# Mutating a minibinder against a bacterial thioesterase

The target was a bacterial thioesterase: MNLSEITSYIHDHIPLTSHLGAVVESFDGEMVSISAPLNPNLNHRNTAFGGSISALGILSGWTLLFLKLQESGIKNRLVIQKSSFDFQDPVDDDFKATCALPDTETWEKFIKTLTRHGRARITVQSRIESSSGTGGNHEGVYVAIVLKENESV

The starting binder had 70 residues: SKDDRYIRFPIEFRAKDGSTYVLTVTVEGNRVTIEVKRLDDDDDDDDDVDLYEFLSALLLAFLAVEEFFS

Modelled complex:
């Protein structure tokens, strides 16, 4: 899938992400970047609504894991258990979430657990930035669940 | 003061399949944490939700707490 196809897939399956204005800007196999515009996400202080900032952080982690699990060929359902956001500077411009894979050992353990037990949990971190500074850091706890061809029926 | 701010509250929602979930929202200084638990089953294995439902509840949570971030 190219970047515009990934963006469309996300919007189609999670319509809230289209209202956020989320766009997948890059994916290099290890790191994903997703942008959102300020205007639809404004709060009463003319900065980005904290919910929109956190949502983009969550989406960046989800999208990274989604793409990496597709590369692995493991049919799965990807769900979320926990989100934590440390807010830093107010965001007063368009903003971007960046999420990278954890270290190789953590990723390999996740895949091994997923393959052996059908269910695995992984924590990933994202950074939110704009031209005006650092919006904060996100940590998301996601769960992948193996789907077999006839089990979801 | 936001340095000593501590707020914790639940948001309940019911999924289309009839399952009930509680998202516990915790505000601690500049940190907001949202954690899922399923209530209508004793099985802790189901303490997760799909992304659409989580994002929907997260946005409602932030409407409730946005006034505490200045």
């Amino acid at each position: 899938m190219n970047l515009s196809e990934i963006t469309s897939y996300i919007h189609d399956h999670i319509p809230l992400t289209s209202h956020l204005g989320a766009v997948v800007e890059s994916f290099d196999g290890e790191m994903v970047s997703i942008s959102a515009p300020l205007n639809p996400n404004l709060n009463h202080r003319n900065t980005a609504f904290g919910g929109s900032i956190s949502a983009l952080g969550i989406l960046s982690g989800w999208t990274l894991l989604f793409l990496k699990l597709q590369e692995s060929g493991i049919k799965n359902r990807l769900v979320i258990q926990k989100s934590s956001f440390d807010f830093q500077d107010p965001v007063d411009d368009d903003f971007k979430a960046t999420c990278a894979l954890p270290d190789t050992e953590t990723w390999e353990k996740f895949i091994k657990t997923l393959t052996r037990h059908g269910r695995a949990r992984i924590t990933v971190q994202s950074r939110i930035e704009s031209s005006s500074g650092t919006g904060g850091n996100h940590e998301g706890v996601y769960v992948a669940i193996v789907l077999k061809e006839n089990e979801s029926v | 003061s936001k340095d000593d701010r501590y707020i914790r509250f639940p948001i309940e929602f019911r999924a289309k399949d009839g399952s009930t979930y509680v998202l516990t929202v915790t505000v601690e200084g500049n940190r907001v944490t949202i954690e899922v638990k399923r209530l209508d089953d004793d099985d802790d294995d189901d303490d997760d939700v799909d992304l659409y439902e989580f994002l929907s509840a997260l946005l409602l949570a932030f409407l409730a707490v946005e006034e505490f971030f200045s």

Every verdict on binding here, like every structure, came from a computed prediction rather than a measurement.

1. Adding Y52->M + F62->V + E66->V to the binder was predicted to make binding far weaker. All three sat on the binder's helix. F62 had lain across target F49, G50, G51, S54 and F87, whereas valine reached only G51. V66 lost the glutamate's hydrogen bonds to target N43 and the G50 backbone, and M52 let go of target L16. Glycines leave a surface that a flat ring can cover closely, so losing the ring probably hurt, though it was not tested alone. The starting design stayed.

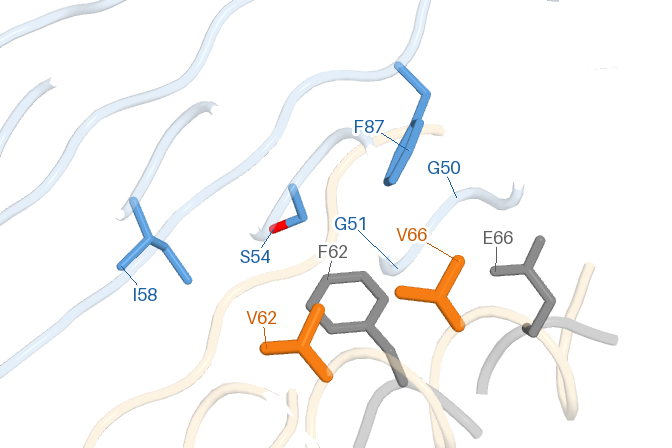
F62->V + E66->V near target G50, G51 and F87, with the old binder laid onto the new pose, old side chains gray, new ones orange and target residues blue. Dashes in these pictures mark polar contacts in a single prediction; the text follows the consensus of the predictions, so the two can differ.

2. E35->D + F54->M + F62->L weakened predicted binding relative to the starting design and was dropped. On the binder's third strand, D35 formed a salt bridge with target K82, and on the helix M54 kept the phenylalanine's partners. L62, however, no longer reached target G50, S54 or F87, again suggesting that a branched aliphatic side chain was a poor substitute for a ring here.

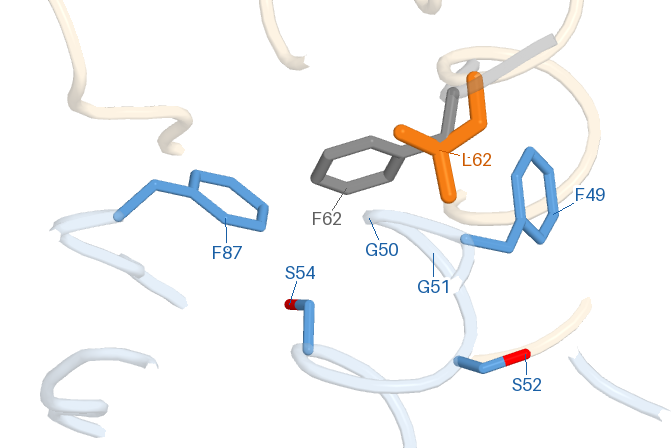
F62->L beside target F49, G50, G51, S54 and F87.

3. Introduced into the starting binder, L59->M was an improvement for modelled binding. This helix residue still touched target L16 and G51, and now reached F49 too. Methionine is longer and more flexible than leucine, which likely let it span the two hydrophobic side chains. This became the best design so far.

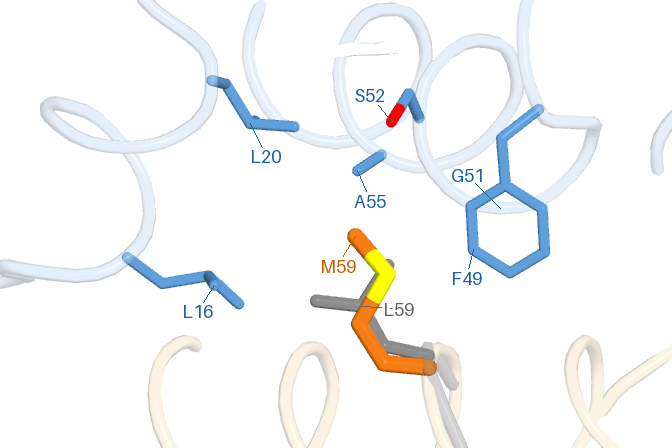
L59->M among target L16, F49 and G51.

4. For N30->L + Y52->N + F62->H, the predicted outcome was a gain of affinity. In a binder loop, L30 kept the backbone hydrogen bond to target F87 and added hydrophobic contact with it. N52 made a hydrogen bond to the backbone of target L16. H62 covered the same residues as phenylalanine, consistent with a flat shape mattering more than greasiness. Some binder loop contacts with target I80 and Q81 disappeared, but all three mutations were carried forward, sharing the credit.

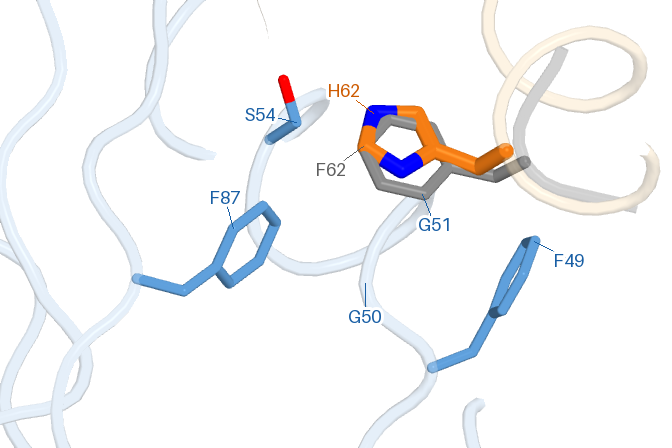
F62->H against target F49, G50, G51, S54 and F87.

5. The I34->E + D48->V + L63->A variant was predicted to engage the target more strongly than the best design so far. Loop residue 48 gave up a salt bridge with target R77 and settled against V79, I80, Q81 and V143, a largely hydrophobic strand surface that plausibly suited valine. Nearby, binder V49 regained its backbone hydrogen bond with target I80, and binder D45 formed a salt bridge with target R119. E34 preserved the strand pairing, while A63 nearly lost touch with target F49. All three were kept.

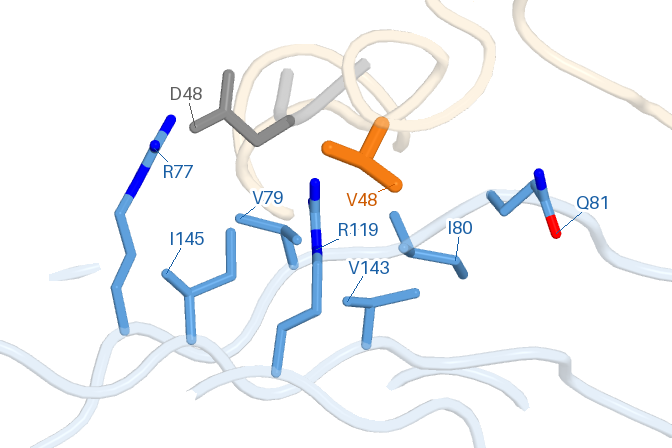
D48->V with target R77, V79, I80, Q81 and V143.

6. With E34->Q, computed binding remained about level with the best design so far, so the mutation was not adopted. Both residues paired with target S83 through the backbone, a bond that does not require a charged side chain.

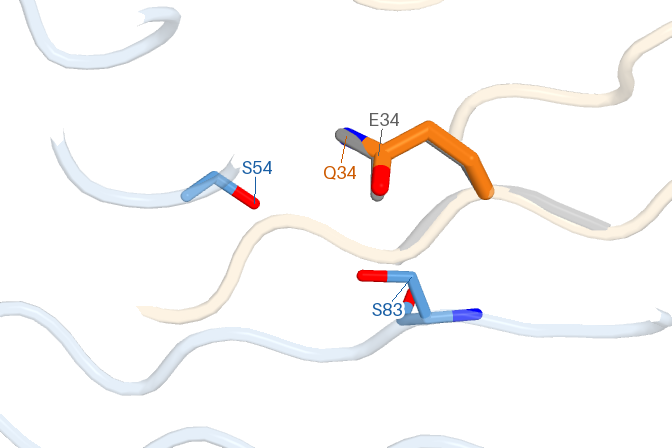
E34->Q near target S54 and S83.

7. Adding T24->N + E34->Q + S56->V was expected to make little difference to binding. Position 24, on the binder's second strand, had no lasting target contact in either form. Q34 retained the backbone bond, and helix position 56 only grazed target L16 before and after. None was kept.

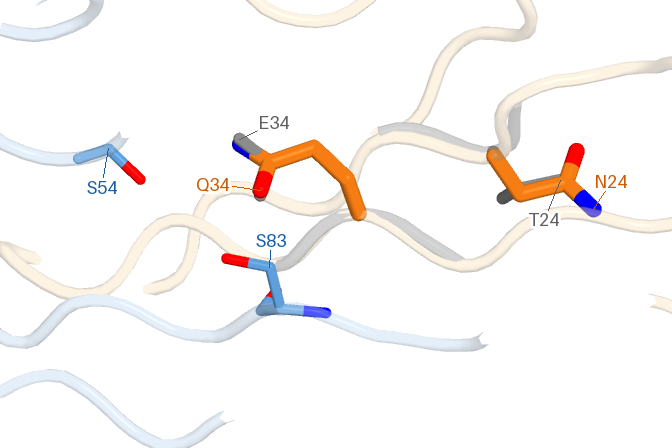
E34->Q + T24->N, shown with target S54 and S83.

8. E34->L + D45->L + L51->H weakened modelled binding and was set aside. At the start of the binder's helix, L51 had nestled among target I14, I58, W62 and I80, but histidine held only I14 and W62. L45 lost the aspartate's salt bridge and hydrogen bond to target R119, although binder D43 and D44 found salt bridges of their own. L34 kept the strand pairing. Either a polar ring in a hydrophobic pocket or the altered loop contacts could have been responsible.

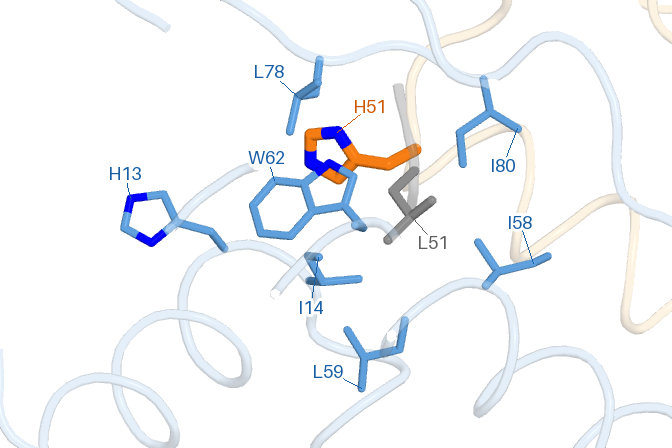
L51->H among target I14, I58, W62 and I80.

9. Introduced together, E34->S + N52->Y + L55->E were a large setback for predicted binding. S34 and Y52 kept their predecessors' contacts. Helix residue L55 had rested on target L16, A55 and I58, and glutamate lost L16 while bringing a charge against the other two. Neighboring binder L58 also came away from target G51 and S54. Burying a carboxylate without a partner is costly, making E55 the likeliest culprit, though it was not isolated. The variant was discarded.

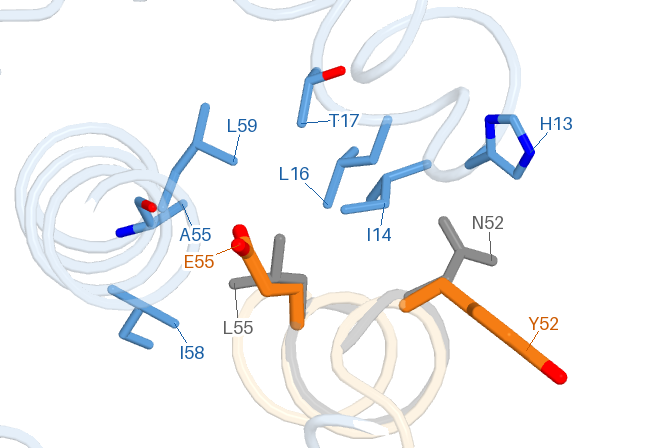
L55->E + N52->Y beside target I14, L16, A55 and I58.

10. For D50->T, the prediction was essentially no change in affinity. This loop residue lost its salt bridge with target R77 and only brushed V79 and I80, while binder R31 gained a hydrogen bond to target S84. The bridge appeared dispensable, perhaps because water competes well for surface charges. D50 stayed.

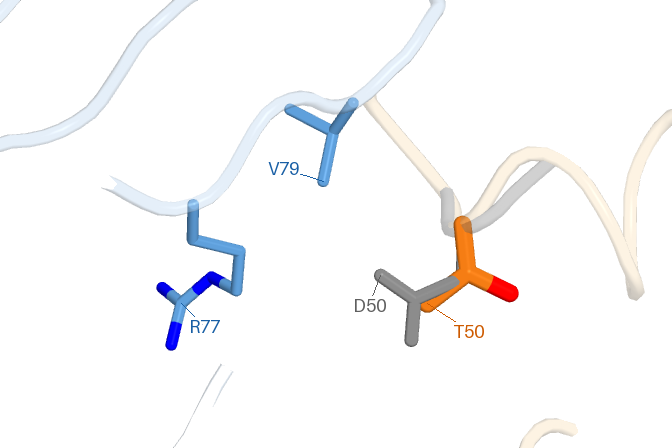
D50->T next to target R77 and V79.

11. The E34->M + D47->N + D50->S variant bound, in the model, about as strongly as the best design so far. M34 maintained the backbone pairing, loop position 47 remained at the fringe of target I80 and Q81, and the bridge to target R77 again vanished without evident cost. These mutations were not carried forward.

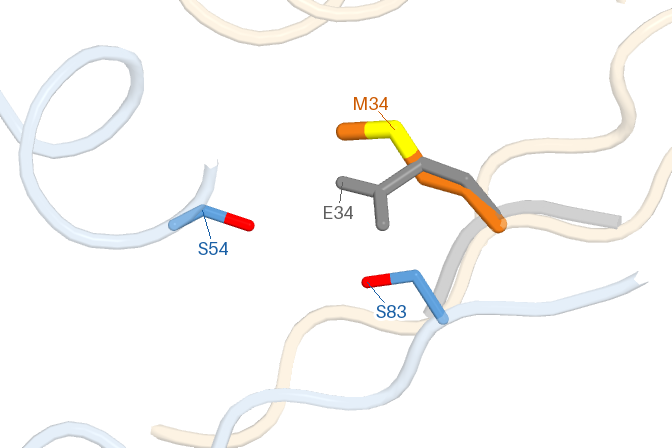
E34->M near target S54 and S83.

12. With D50->E + N52->Q + L58->S, predicted binding held roughly steady, leaving the best design so far in place. E50 preserved the bridge to target R77, and Q52 added contact with target P15 and L16, including a hydrogen bond to the latter's backbone. On the helix, S58 gave up the leucine's packing against target G51 and S54. Gains and losses may have cancelled, or each may have been small.

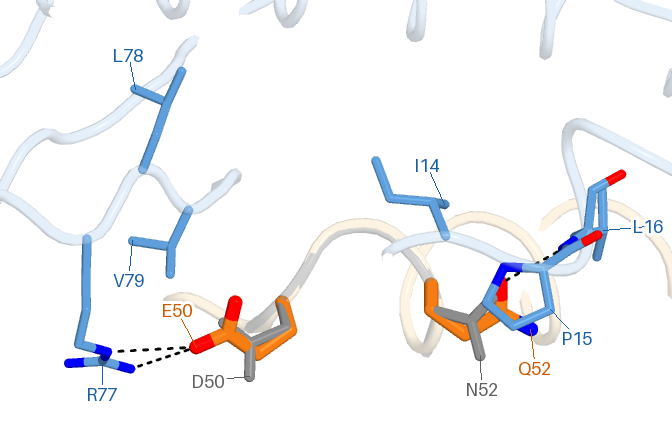
N52->Q + D50->E with target I14, P15, L16 and R77.

13. Adding R38->Q was predicted to leave binding much as it was. Neither side chain at this position on the third strand made persistent contact with the target, so the charge presumably had little to offer the interface. R38 was retained.

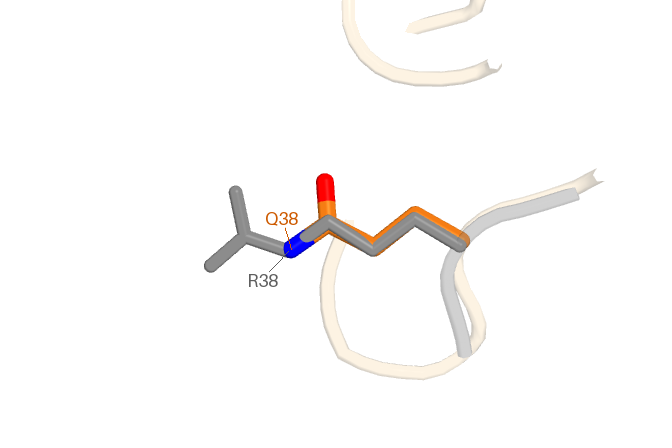
R38->Q, with no target residue close enough to be drawn.

14. T33->I + D50->A + L51->P had no appreciable effect on computed binding and was not adopted. On the third strand, I33 lost the hydrogen bond to target S84, while A50 lost the bridge to target R77. P51 touched only target I14 and W62. The contacts did not explain why so much was tolerated. Since proline shed the same partners as histidine in step 8, losing target I58 and I80 was unlikely to be the whole reason for that earlier setback.

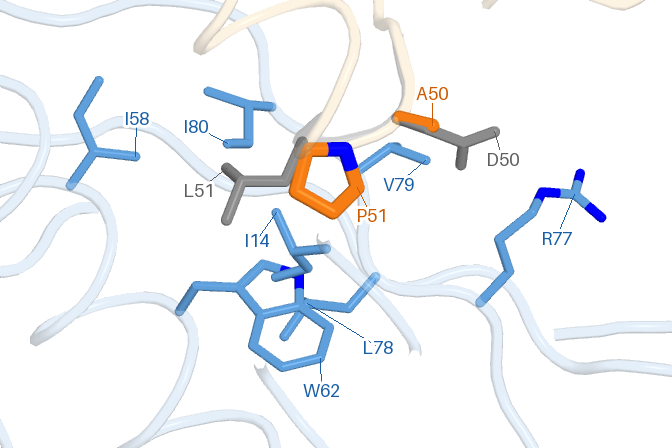
L51->P + D50->A near target I14, I58, W62, R77 and I80.

15. Introduced into the best design so far, T33->N + D47->N + S56->W was a neutral change for predicted binding. N33 kept a hydrogen bond to target S84 but lost the threonine's packing, and N47 stayed peripheral. W56 reached target L16, yet the extra bulk at the interface's edge brought no net benefit in this combination. None was kept.

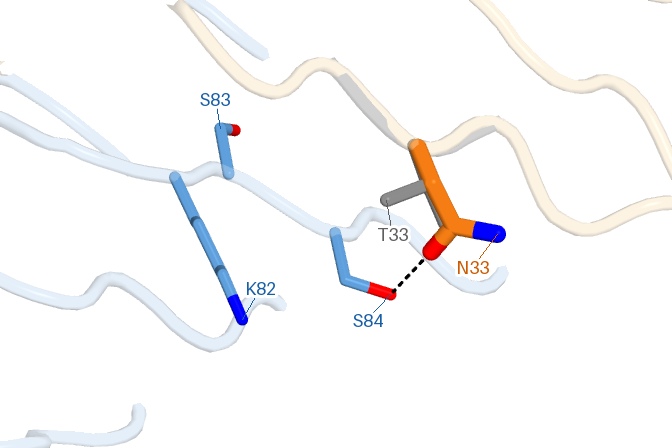
T33->N alongside target K82, S83 and S84.

16. For E35->D + L58->F + M59->I, the predicted result was a loss of affinity, and the variant was dropped. I59 touched only target L16, giving up F49 and G51 and probably undoing the benefit of step 3. F58 added contacts with target A55 and I58, but binder D45 lost its salt bridge with target R119. D35 still lay against target K82, although it had also appeared in the weaker variant of step 2 and could not be ruled out.

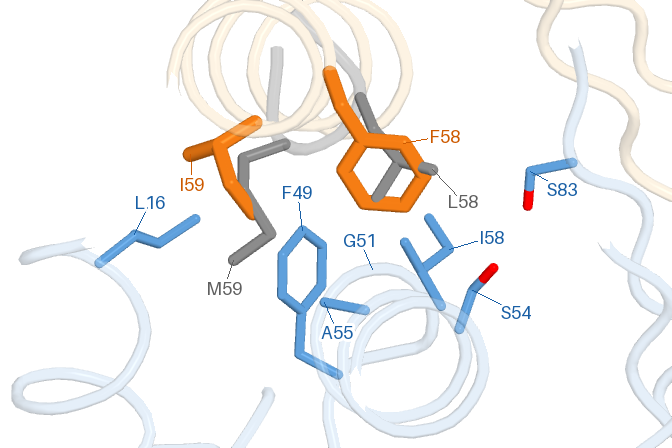
L58->F + M59->I among target L16, F49, G51, A55 and I58.

The best design overall was the one from step 5, predicted to bind far better than the start and modelled with a confident interface. It carried N30->L + I34->E + D48->V + Y52->N + L59->M + F62->H + L63->A.

Its sequence was: SKDDRYIRFPIEFRAKDGSTYVLTVTVEGLRVTEEVKRLDDDDDDDDVVDLNEFLSALMLAHAAVEEFFS

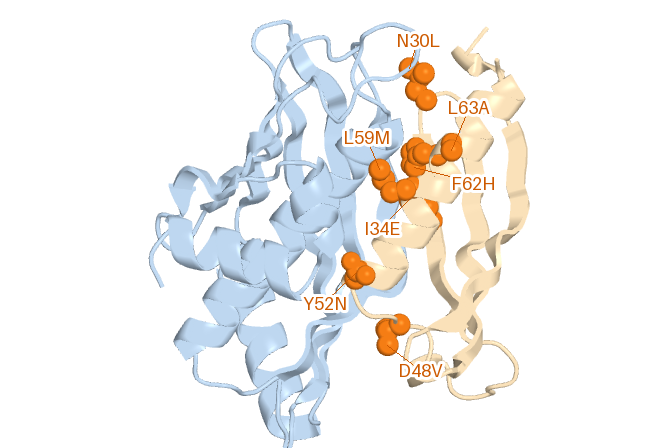
The whole final complex, with the target pale blue, the binder pale orange and side chains that differ from the start as orange spheres.

Against this target, the predictions favored a binder that paired a strand with the target's strand and laid a mostly hydrophobic helix face beside it. Binder positions 30, 32, 34, 36 and 49 made backbone hydrogen bonds along target I80 to F87, and position 34 kept its bond with every side chain tried. At the ends of that pairing, the best design had leucine at 30 on target F87 and valine at 48 on target V79 and V143, with aspartate at 45 facing target R119. None of these three was tested alone.

On the helix, the clearest preference was for a long, flexible methionine at 59, spanning target L16 and F49. The combined mutations also pointed to a flat ring at 62, either phenylalanine or histidine, over target G50 and G51, and to leucine at 55 against target A55 and I58. Binder L51, F54 and L58 completed that face, although 51 and 58 tolerated some change. The predictions argued against a charge at 55, valine or leucine at 62, and probably isoleucine at 59, with histidine at 51 more doubtful. Changes at binder positions 24, 38, 47, 50 and 56 appeared to offer little either way.